The target was the DUF5329 domain-containing protein from *Pseudomonas monteilii*.

Target sequence: MRSVLTAGLLLLSMSALAYSVPESFSAALASAKAAADQGEACMTELKTTGRIEACRFFSKSHDVYKVKLRNLQSTLSEAKGGPEAAASEISSEDWTALKNEGKKIQLTIDYVDSYAEFHK

Starting binder: MTKLEIKLILLELELMIIIQELSEIRSNYIFNGGKISKKTFKKKYRKKYKAYKKIYKKIQKVKKEM

The two are predicted to dock like this:
Amino acid sequence: MRSVLTAGLLLLSMSALAYSVPESFSAALASAKAAADQGEACMTELKTTGRIEACRFFSKSHDVYKVKLRNLQSTLSEAKGGPEAAASEISSEDWTALKNEGKKIQLTIDYVDSYAEFHK
Amino acid sequence: MTKLEIKLILLELELMIIIQELSEIRSNYIFNGGKISKKTFKKKYRKKYKAYKKIYKKIQKVKKEM
């Protein structure tokens, strides 16, 4: 049960951890869009009612986004051709879309922090 | 995409991650009832903020070259 099982376990572990750049990017962008949408709901509820229920949903979506963003960075760093070549697999427009969703998420974070300070 | 554009994309991704890490450190100290001590917060936040400043400067340098 020596080298064959060890090689099998190693191959399975590497396959289970390896995502392609397009797959990792798609997951990051989708999670960013979901977090941005929940962030807008959070800000709207705070502004109109002062309630925080939507912000709890934003917190959960934001956690997923953070994980997917780190996974994308790891996938780029581990790519065989290097991170520059790997980043080139994704269009400039798609990178801009991810960046724009990230900006929306940051606006939510800034709004919530400012709201809590102003409405103590 | 140009080489400078790709370099900027990778730096901006790194900055996006650092910003989220700074937010998490702050939240663990303030919002979550002091999950970490004030001493631990200051140590972690200063370390991550130094990384933030380094990447921010690199981004600004690349933007000037474009």

Structures and binding effects alike were calculated here; none was measured.

## Design 1: Leu13Met

The first parent sequence was the starting binder. Its Leu13, on the first helix, sat against the target's Leu69, Leu72, Gln73 and Trp95, and the swap put methionine there. Grafting Leu13Met onto the parent sequence was predicted to loosen its grip on the target, so leucine stayed. Met13 kept all four contacts and added Leu76. Elsewhere, binder Gln20 lost a hydrogen bond to target His62, and binder Arg26 lost a salt bridge with target Asp113. A plausible reading is that the longer, more flexible side chain filled the same greasy patch less well.

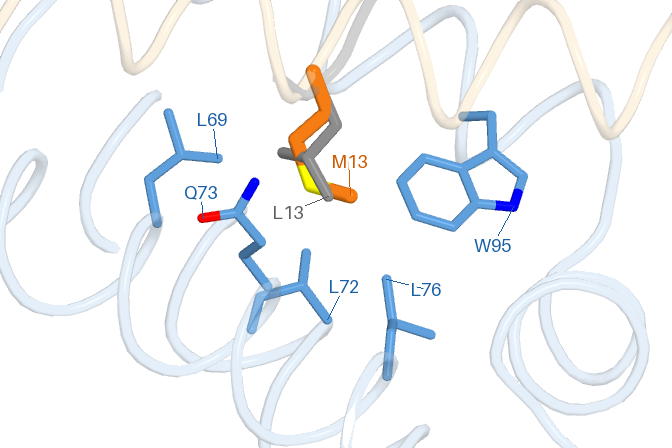
Leu13Met on the binder, with the old side chain in gray, the new one in orange and the target's Leu69, Leu72, Gln73, Leu76 and Trp95 in blue. The close-ups each come from a single predicted structure, whose polar contacts are dashed; the text goes by what most predictions agree on, which may be fewer bonds.

## Design 2: Ile55Val

Ile55 lay on the binder's second helix and had no steady contact with the target. The swap trimmed it to valine. With Ile55Val in place, the binder was predicted to match the parent sequence, and the swap was not carried forward. Val55 also made no steady contact, so a small change between two hydrophobic residues away from the interface probably had little to act on.

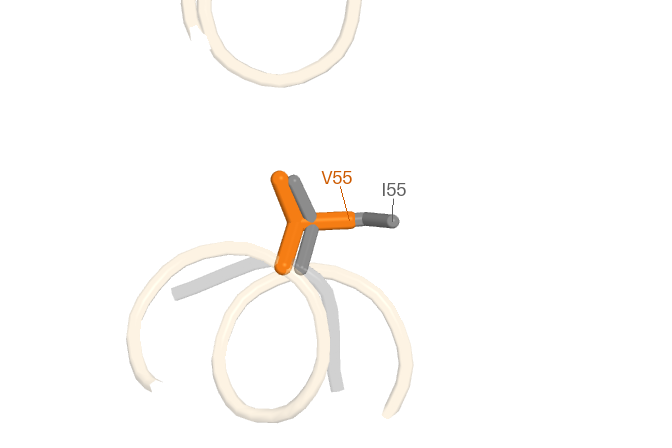
Ile55Val on the binder's second helix, with no target residue close enough to be drawn.

## Design 3: Ile6Lys, Glu14His and Ile17Ser

Three first-helix residues changed together. Ile6 rested on target Glu84, Glu14 only grazed Gln73, and Ile17 covered Leu69, Arg70 and Gln73. Bearing these substitutions, the binder was predicted to bind the target less strongly, and the parent sequence was kept. Lys6 still touched Glu84 and His14 still grazed Gln73, but Ser17 kept only a slight touch on Gln73. Binder Leu10 also lost Ala87, while Leu13 gained a backbone hydrogen bond to Gln73 and Ser23 reached Ile109. The small, polar serine probably gave up useful hydrophobic contact, though the three swaps were not separated.

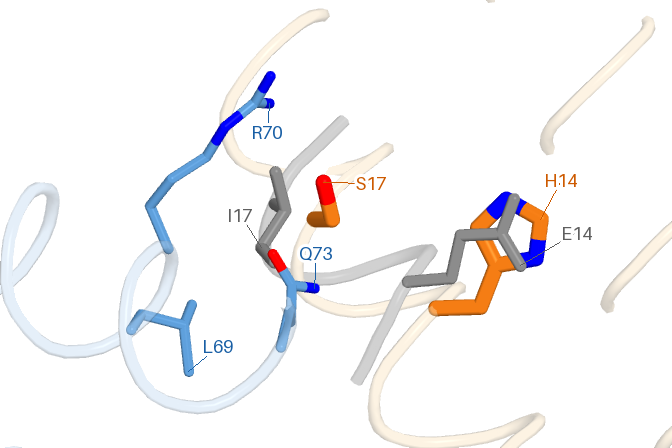
Ile17Ser and Glu14His on the binder, beside target residues Leu69, Arg70 and Gln73.

## Design 4: Gln20Ala

Gln20, on the first helix, hydrogen-bonded to target His62 and lay against Tyr65 and Lys66. Alanine removed its polar group. Grafting Gln20Ala onto the parent sequence was predicted to improve its grip on the target, and the swap was carried forward. Ala20 touched only Lys66. Nearby, binder Ser23 gained Ile109 and Arg26 rested on Asp113, while Leu13 lost Leu69. The contacts do not clearly explain a gain that came with a lost hydrogen bond.

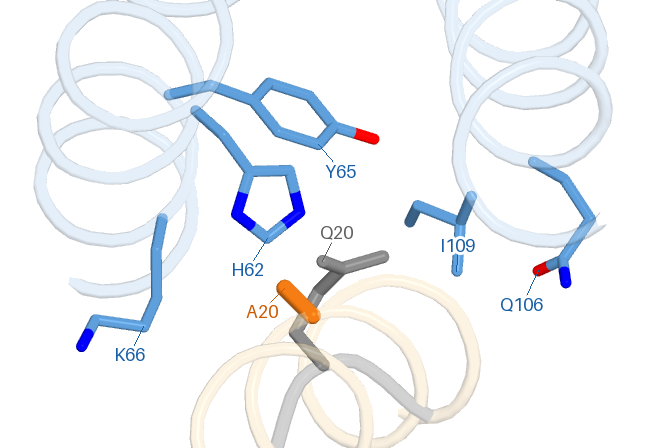
Gln20Ala on the binder, near the target's His62, Tyr65, Lys66, Gln106 and Ile109.

## Design 5: Ile6Asn, Leu10Met, Glu21Gln and Arg26Gln

All four positions were on the first helix. In the parent sequence, Ile6 touched target Glu84, Leu10 touched Pro83 and Glu84, Glu21 formed a salt bridge with Arg70, and Arg26 formed one with Asp113. With the four swaps in place, the binder was predicted to underperform the parent sequence by a wide margin, and none was kept. Asn6 hydrogen-bonded to Ser88 and to the backbone of Glu84. Met10 traded Glu84 for Leu76. Gln21 barely reached Arg70, and Gln26 hydrogen-bonded to Asp113 and to the backbone of Ile109. The new hydrogen bonds may not have repaid the combined loss of hydrophobic surface and paired charges, but no single swap can be blamed.

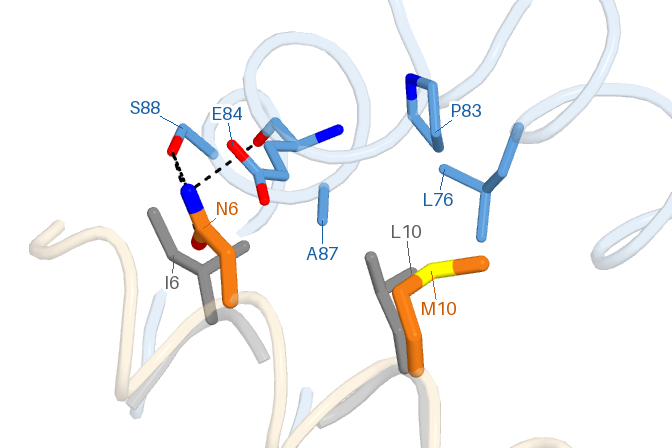
Leu10Met and Ile6Asn on the binder, with target residues Leu76, Pro83, Glu84, Ala87 and Ser88.

## Design 6: Met1Phe, Ile6Thr, Ala20Leu and Arg26Asn

Met1, in the binder's leading loop, lay against target Ser92 and Trp95. Ile6 touched Glu84, Ala20 touched Lys66, and Arg26 held its salt bridge with Asp113. Bearing these substitutions, the binder was predicted to bind the target with unchanged strength, and the parent sequence stayed as it was. Phe1 spread over Ala87, Ser88, Ser92 and Trp95, with a backbone hydrogen bond to Ser88. Thr6 touched Pro83 and Glu84. Leu20 covered His62, Tyr65 and Lys66, while Asn26 kept only a hydrogen bond to Asp113. Leu10, however, lost Pro83 and Glu84. Gains in hydrophobic contact and losses elsewhere may have cancelled out.

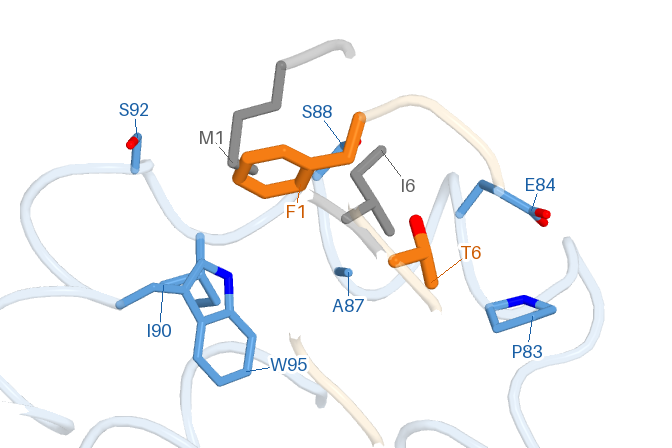
Met1Phe and Ile6Thr on the binder, facing the target's Pro83, Glu84, Ala87, Ser88, Ile90, Ser92 and Trp95.

## Design 7: Ala20Asn

Ala20 touched only target Lys66. The swap to asparagine brought back a polar side chain, shorter than the original glutamine. Grafting Ala20Asn onto the parent sequence was predicted to leave its grip on the target unchanged, so alanine remained. Asn20 hydrogen-bonded to His62 and touched Tyr65 and Lys66, and binder Leu13 regained Leu69. Against that, binder Glu24 lost its salt bridge with Lys66 and Phe31 lost Val112. The new polar contact was probably offset by these losses.

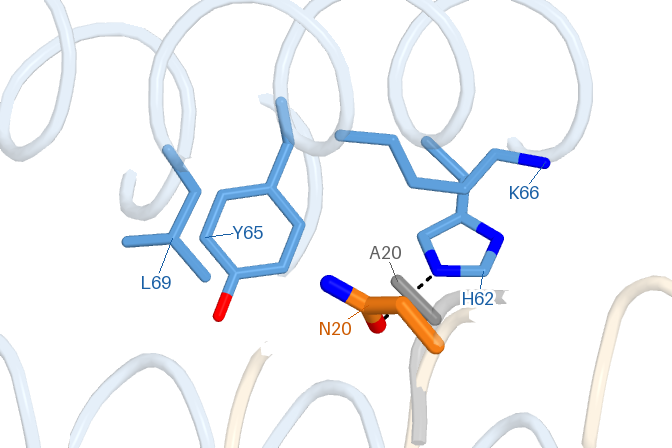
Ala20Asn on the binder, near target residues His62, Tyr65, Lys66 and Leu69.

## Design 8: Ile9His, Leu10Ile and Glu21Gln

Ile9 sat against target Trp95, Leu10 against Pro83 and Glu84, and Glu21 paired with Arg70. With the three swaps in place, the binder was predicted to outbind the parent sequence, and all three were carried forward. His9 stayed on Trp95, and Ile10 held Pro83 and Glu84 while adding Ala87. Gln21 lost the salt bridge and barely touched Arg70. Around them, Met1 gained Ser91, Ile6 gained Ser88 and Leu13 gained Trp95. The extra hydrophobic contact at Ala87 may have helped, but the share of each swap is unknown.

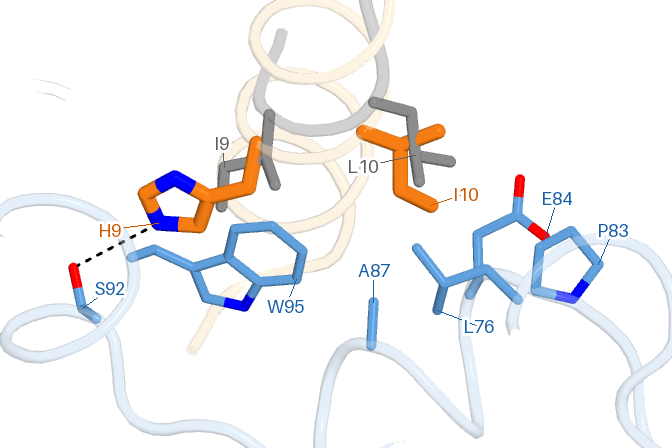
Leu10Ile and Ile9His on the binder, with the target's Leu76, Pro83, Glu84, Ala87, Ser92 and Trp95.

## Design 9: Ala20Asn, Glu24Asp, Ala51Val and Tyr56Asp

Ala20 touched target Lys66, and Glu24 only grazed it. Ala51 and Tyr56, on the second helix, had no steady contact with the target. Bearing these substitutions, the binder was predicted to bind the target more strongly, and all four were carried forward. Asn20 still touched Lys66, and Asp24 now formed a salt bridge with it. Val51 and Asp56 stayed clear of the target. The restored pairing of opposite charges is a likely contributor, though the second-helix swaps could have acted indirectly.

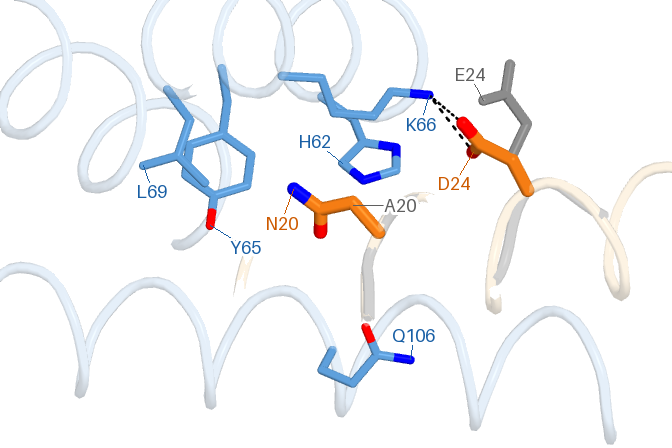
Ala20Asn and Glu24Asp on the binder, near the target's His62, Tyr65, Lys66, Leu69 and Gln106.

## Design 10: Glu12Val

Glu12, on the first helix, touched target Lys99 and formed a salt bridge with it. Valine removed the charge. Grafting Glu12Val onto the parent sequence was predicted to leave its grip on the target unchanged, and glutamate was retained. Val12 still lay against Lys99, so contact with the nonpolar part of the lysine side chain may have made up for the lost charge pair.

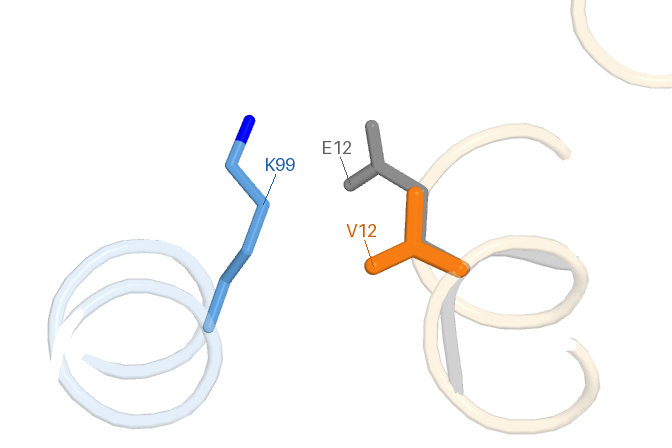
Glu12Val on the binder, beside the target's Lys99.

## Design 11: Glu12Arg, Leu13Glu and Glu14Ala

Glu12 paired with target Lys99, Leu13 filled the patch of Leu69, Leu72, Gln73 and Trp95, and Glu14 grazed Gln73. With these swaps in place, the binder was predicted to underperform the parent sequence, which was kept. Arg12 put a second positive charge near Lys99. Glu13 touched the same four residues as leucine had, Ala14 still grazed Gln73, and binder Met16 lost Lys99. A charged side chain suits a largely hydrophobic patch poorly, and like charges repel, so either swap could have contributed.

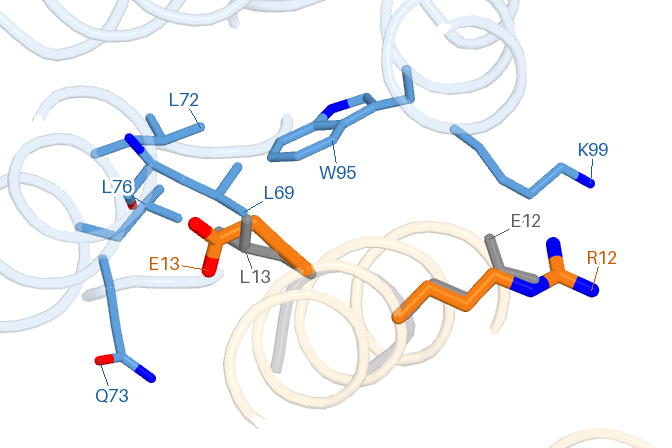
Leu13Glu and Glu12Arg on the binder, with the target's Leu69, Leu72, Gln73, Leu76, Trp95 and Lys99.

## Design 12: Met1Gln, Asn20Asp and Arg26Ala

Met1 now lay against target Ser88, Ser91, Ser92 and Trp95. Asn20 touched Lys66, and Arg26 only grazed Asp113. Bearing these substitutions, the binder was predicted to bind the target with unchanged strength, and none was adopted. Gln1 hydrogen-bonded to the backbone of Ile90 and Ser92 but lost Trp95. Asp20 hydrogen-bonded to His62 and Gln106, and Ala26 made no steady contact. Binder His9 also lost a hydrogen bond to Ser92. New polar contacts probably balanced the lost ones.

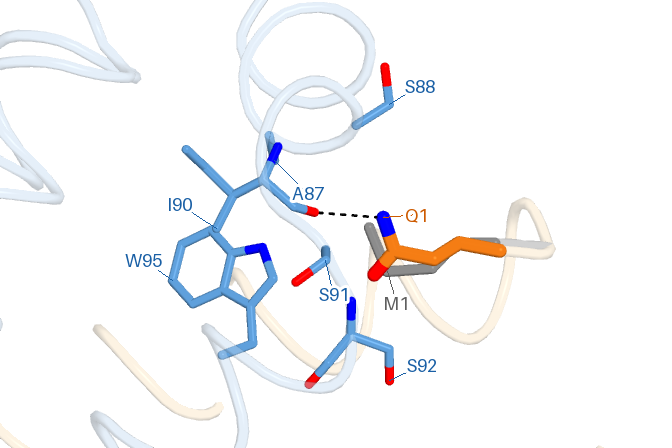
Met1Gln on the binder, near target residues Ala87, Ser88, Ile90, Ser91, Ser92 and Trp95.

## Design 13: Met16Phe, Ile19Thr and Asn20Tyr

Met16 lay between target Leu69, Leu98 and Lys99, Ile19 touched Gln106, and Asn20 touched Lys66. Grafting these swaps onto the parent sequence was predicted to loosen its grip on the target, so all three were dropped. Phe16 moved to Lys99, Gly102 and Lys103, giving up both leucines. Thr19 kept Gln106. Tyr20 reached Leu69 and hydrogen-bonded to the backbone of Lys66. The bulky, rigid phenylalanine probably fitted the leucine site less well than methionine, although the larger tyrosine may also have mattered.

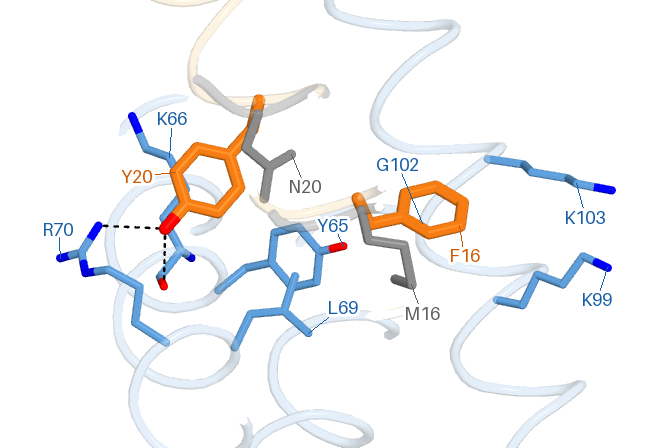
Met16Phe and Asn20Tyr on the binder, with the target's Tyr65, Lys66, Leu69, Arg70, Lys99, Gly102 and Lys103.

## Design 14: Ser27Thr, Asn32Ser, Lys48Ala and Tyr49Phe

Ser27, on the first helix, hydrogen-bonded to target Asp113. Asn32, on the same helix, and Lys48 and Tyr49, on the second, had no steady contact with the target. With the four swaps in place, the binder was predicted to match the parent sequence, and none was carried forward. Thr27 kept the hydrogen bond to Asp113, as its hydroxyl group would allow, and the other three positions still made no steady contact.

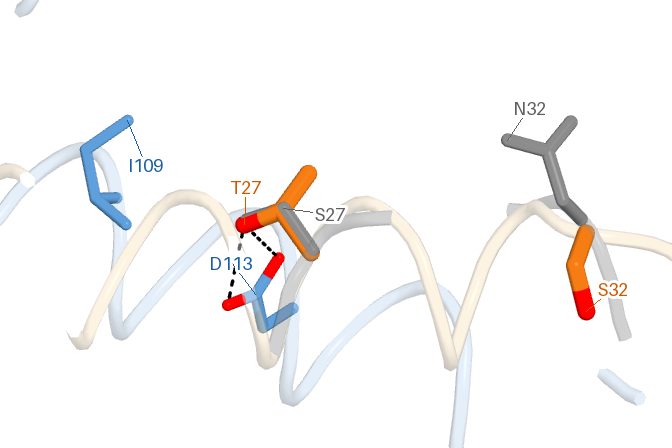
Ser27Thr and Asn32Ser on the binder, near the target's Ile109 and Asp113.

## Design 15: His9Ile

His9 hydrogen-bonded to target Ser92 and sat against Trp95. The swap restored the isoleucine of the starting binder. Bearing the His9Ile substitution, the binder was predicted to bind the target with unchanged strength, and histidine stayed. Ile9 kept Trp95 but lost the hydrogen bond, while binder Met1 lost Trp95 and Ile6 lost Ser88. Hydrophobic contact with the tryptophan may have been enough to hold the site.

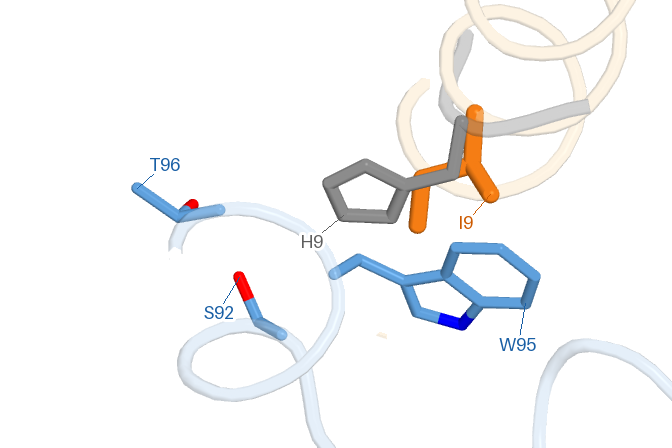
His9Ile on the binder, facing target residues Ser92, Trp95 and Thr96.

## Design 16: His9Val, Glu12Arg, Leu13Met and Arg26Met

His9 held target Ser92 and Trp95, Glu12 paired with Lys99, Leu13 filled the patch from Leu69 to Trp95, and Arg26 grazed Asp113. Grafting these swaps onto the parent sequence was predicted to loosen its grip on the target severely, and all were rejected. Val9 kept Trp95 but not the hydrogen bond. Arg12 faced Lys99 with like charge, and Met13 exchanged Trp95 for Leu76. Met26 still only grazed Asp113, and binder Met16 lost Leu69 and Lys99. Charge repulsion and a poorer hydrophobic fit are likely causes, but their shares cannot be separated.

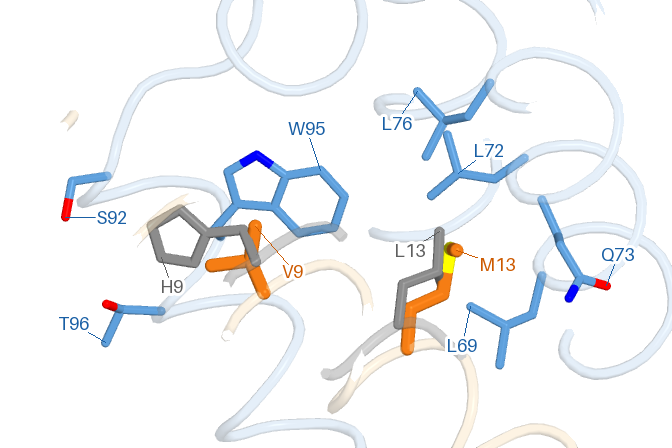
Leu13Met and His9Val on the binder, with the target's Leu69, Leu72, Gln73, Leu76, Ser92, Trp95 and Thr96.

## Final design

The best design overall was the one reached with design 9. It carried Ile9His, Leu10Ile, Gln20Asn, Glu21Gln, Glu24Asp, Ala51Val and Tyr56Asp relative to the starting binder, and was predicted to bind far more strongly.

Final binder: MTKLEIKLHILELELMIIINQLSDIRSNYIFNGGKISKKTFKKKYRKKYKVYKKIDKKIQKVKKEM

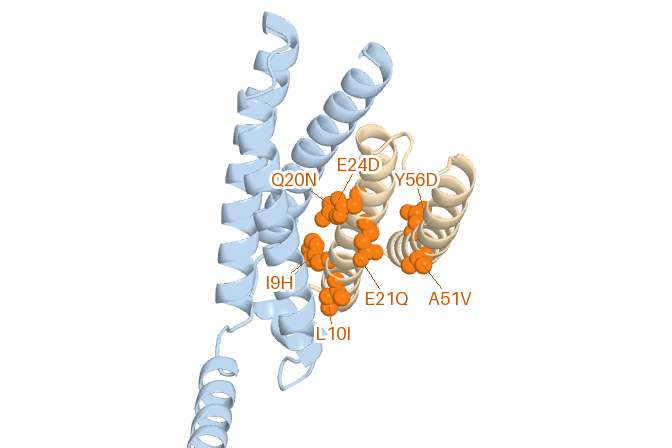
The whole final complex, with the target in pale blue, the binder in pale orange and the side chains that differ from the start as orange spheres.

## What this target wants from a binder

The predictions favored a first helix with a hydrophobic stripe. Its center was binder Leu13, against target Leu69, Leu72, Gln73 and Trp95. Methionine alone weakened the design there, and glutamate appeared in a weaker combination. Ile10, Met16 and Ile17 extended the stripe. Hydrophobic side chains that fit closely seemed best, since Met10, Phe16 and Ser17 each appeared only in weaker designs, though always with other swaps. Position 9 needed contact with Trp95, which histidine and isoleucine supplied equally well.

Around the stripe, charge mattered more selectively. Asp24 suited target Lys66. Position 12, facing Lys99, accepted glutamate or valine, while arginine appeared in two weaker combinations and is best avoided. Losing the Glu21 pair with Arg70 was compatible with a stronger design. At position 20, alanine improved on glutamine, and asparagine was as good as alanine when tested alone; tyrosine occurred only in a weaker trio. A hydroxyl at position 27 suited Asp113, and position 1 tolerated varied side chains.

Ile30 and Phe31 also touched the target in the final model, near Val112, Asp113, Ala116 and Glu117, but were never varied, so their importance remains open.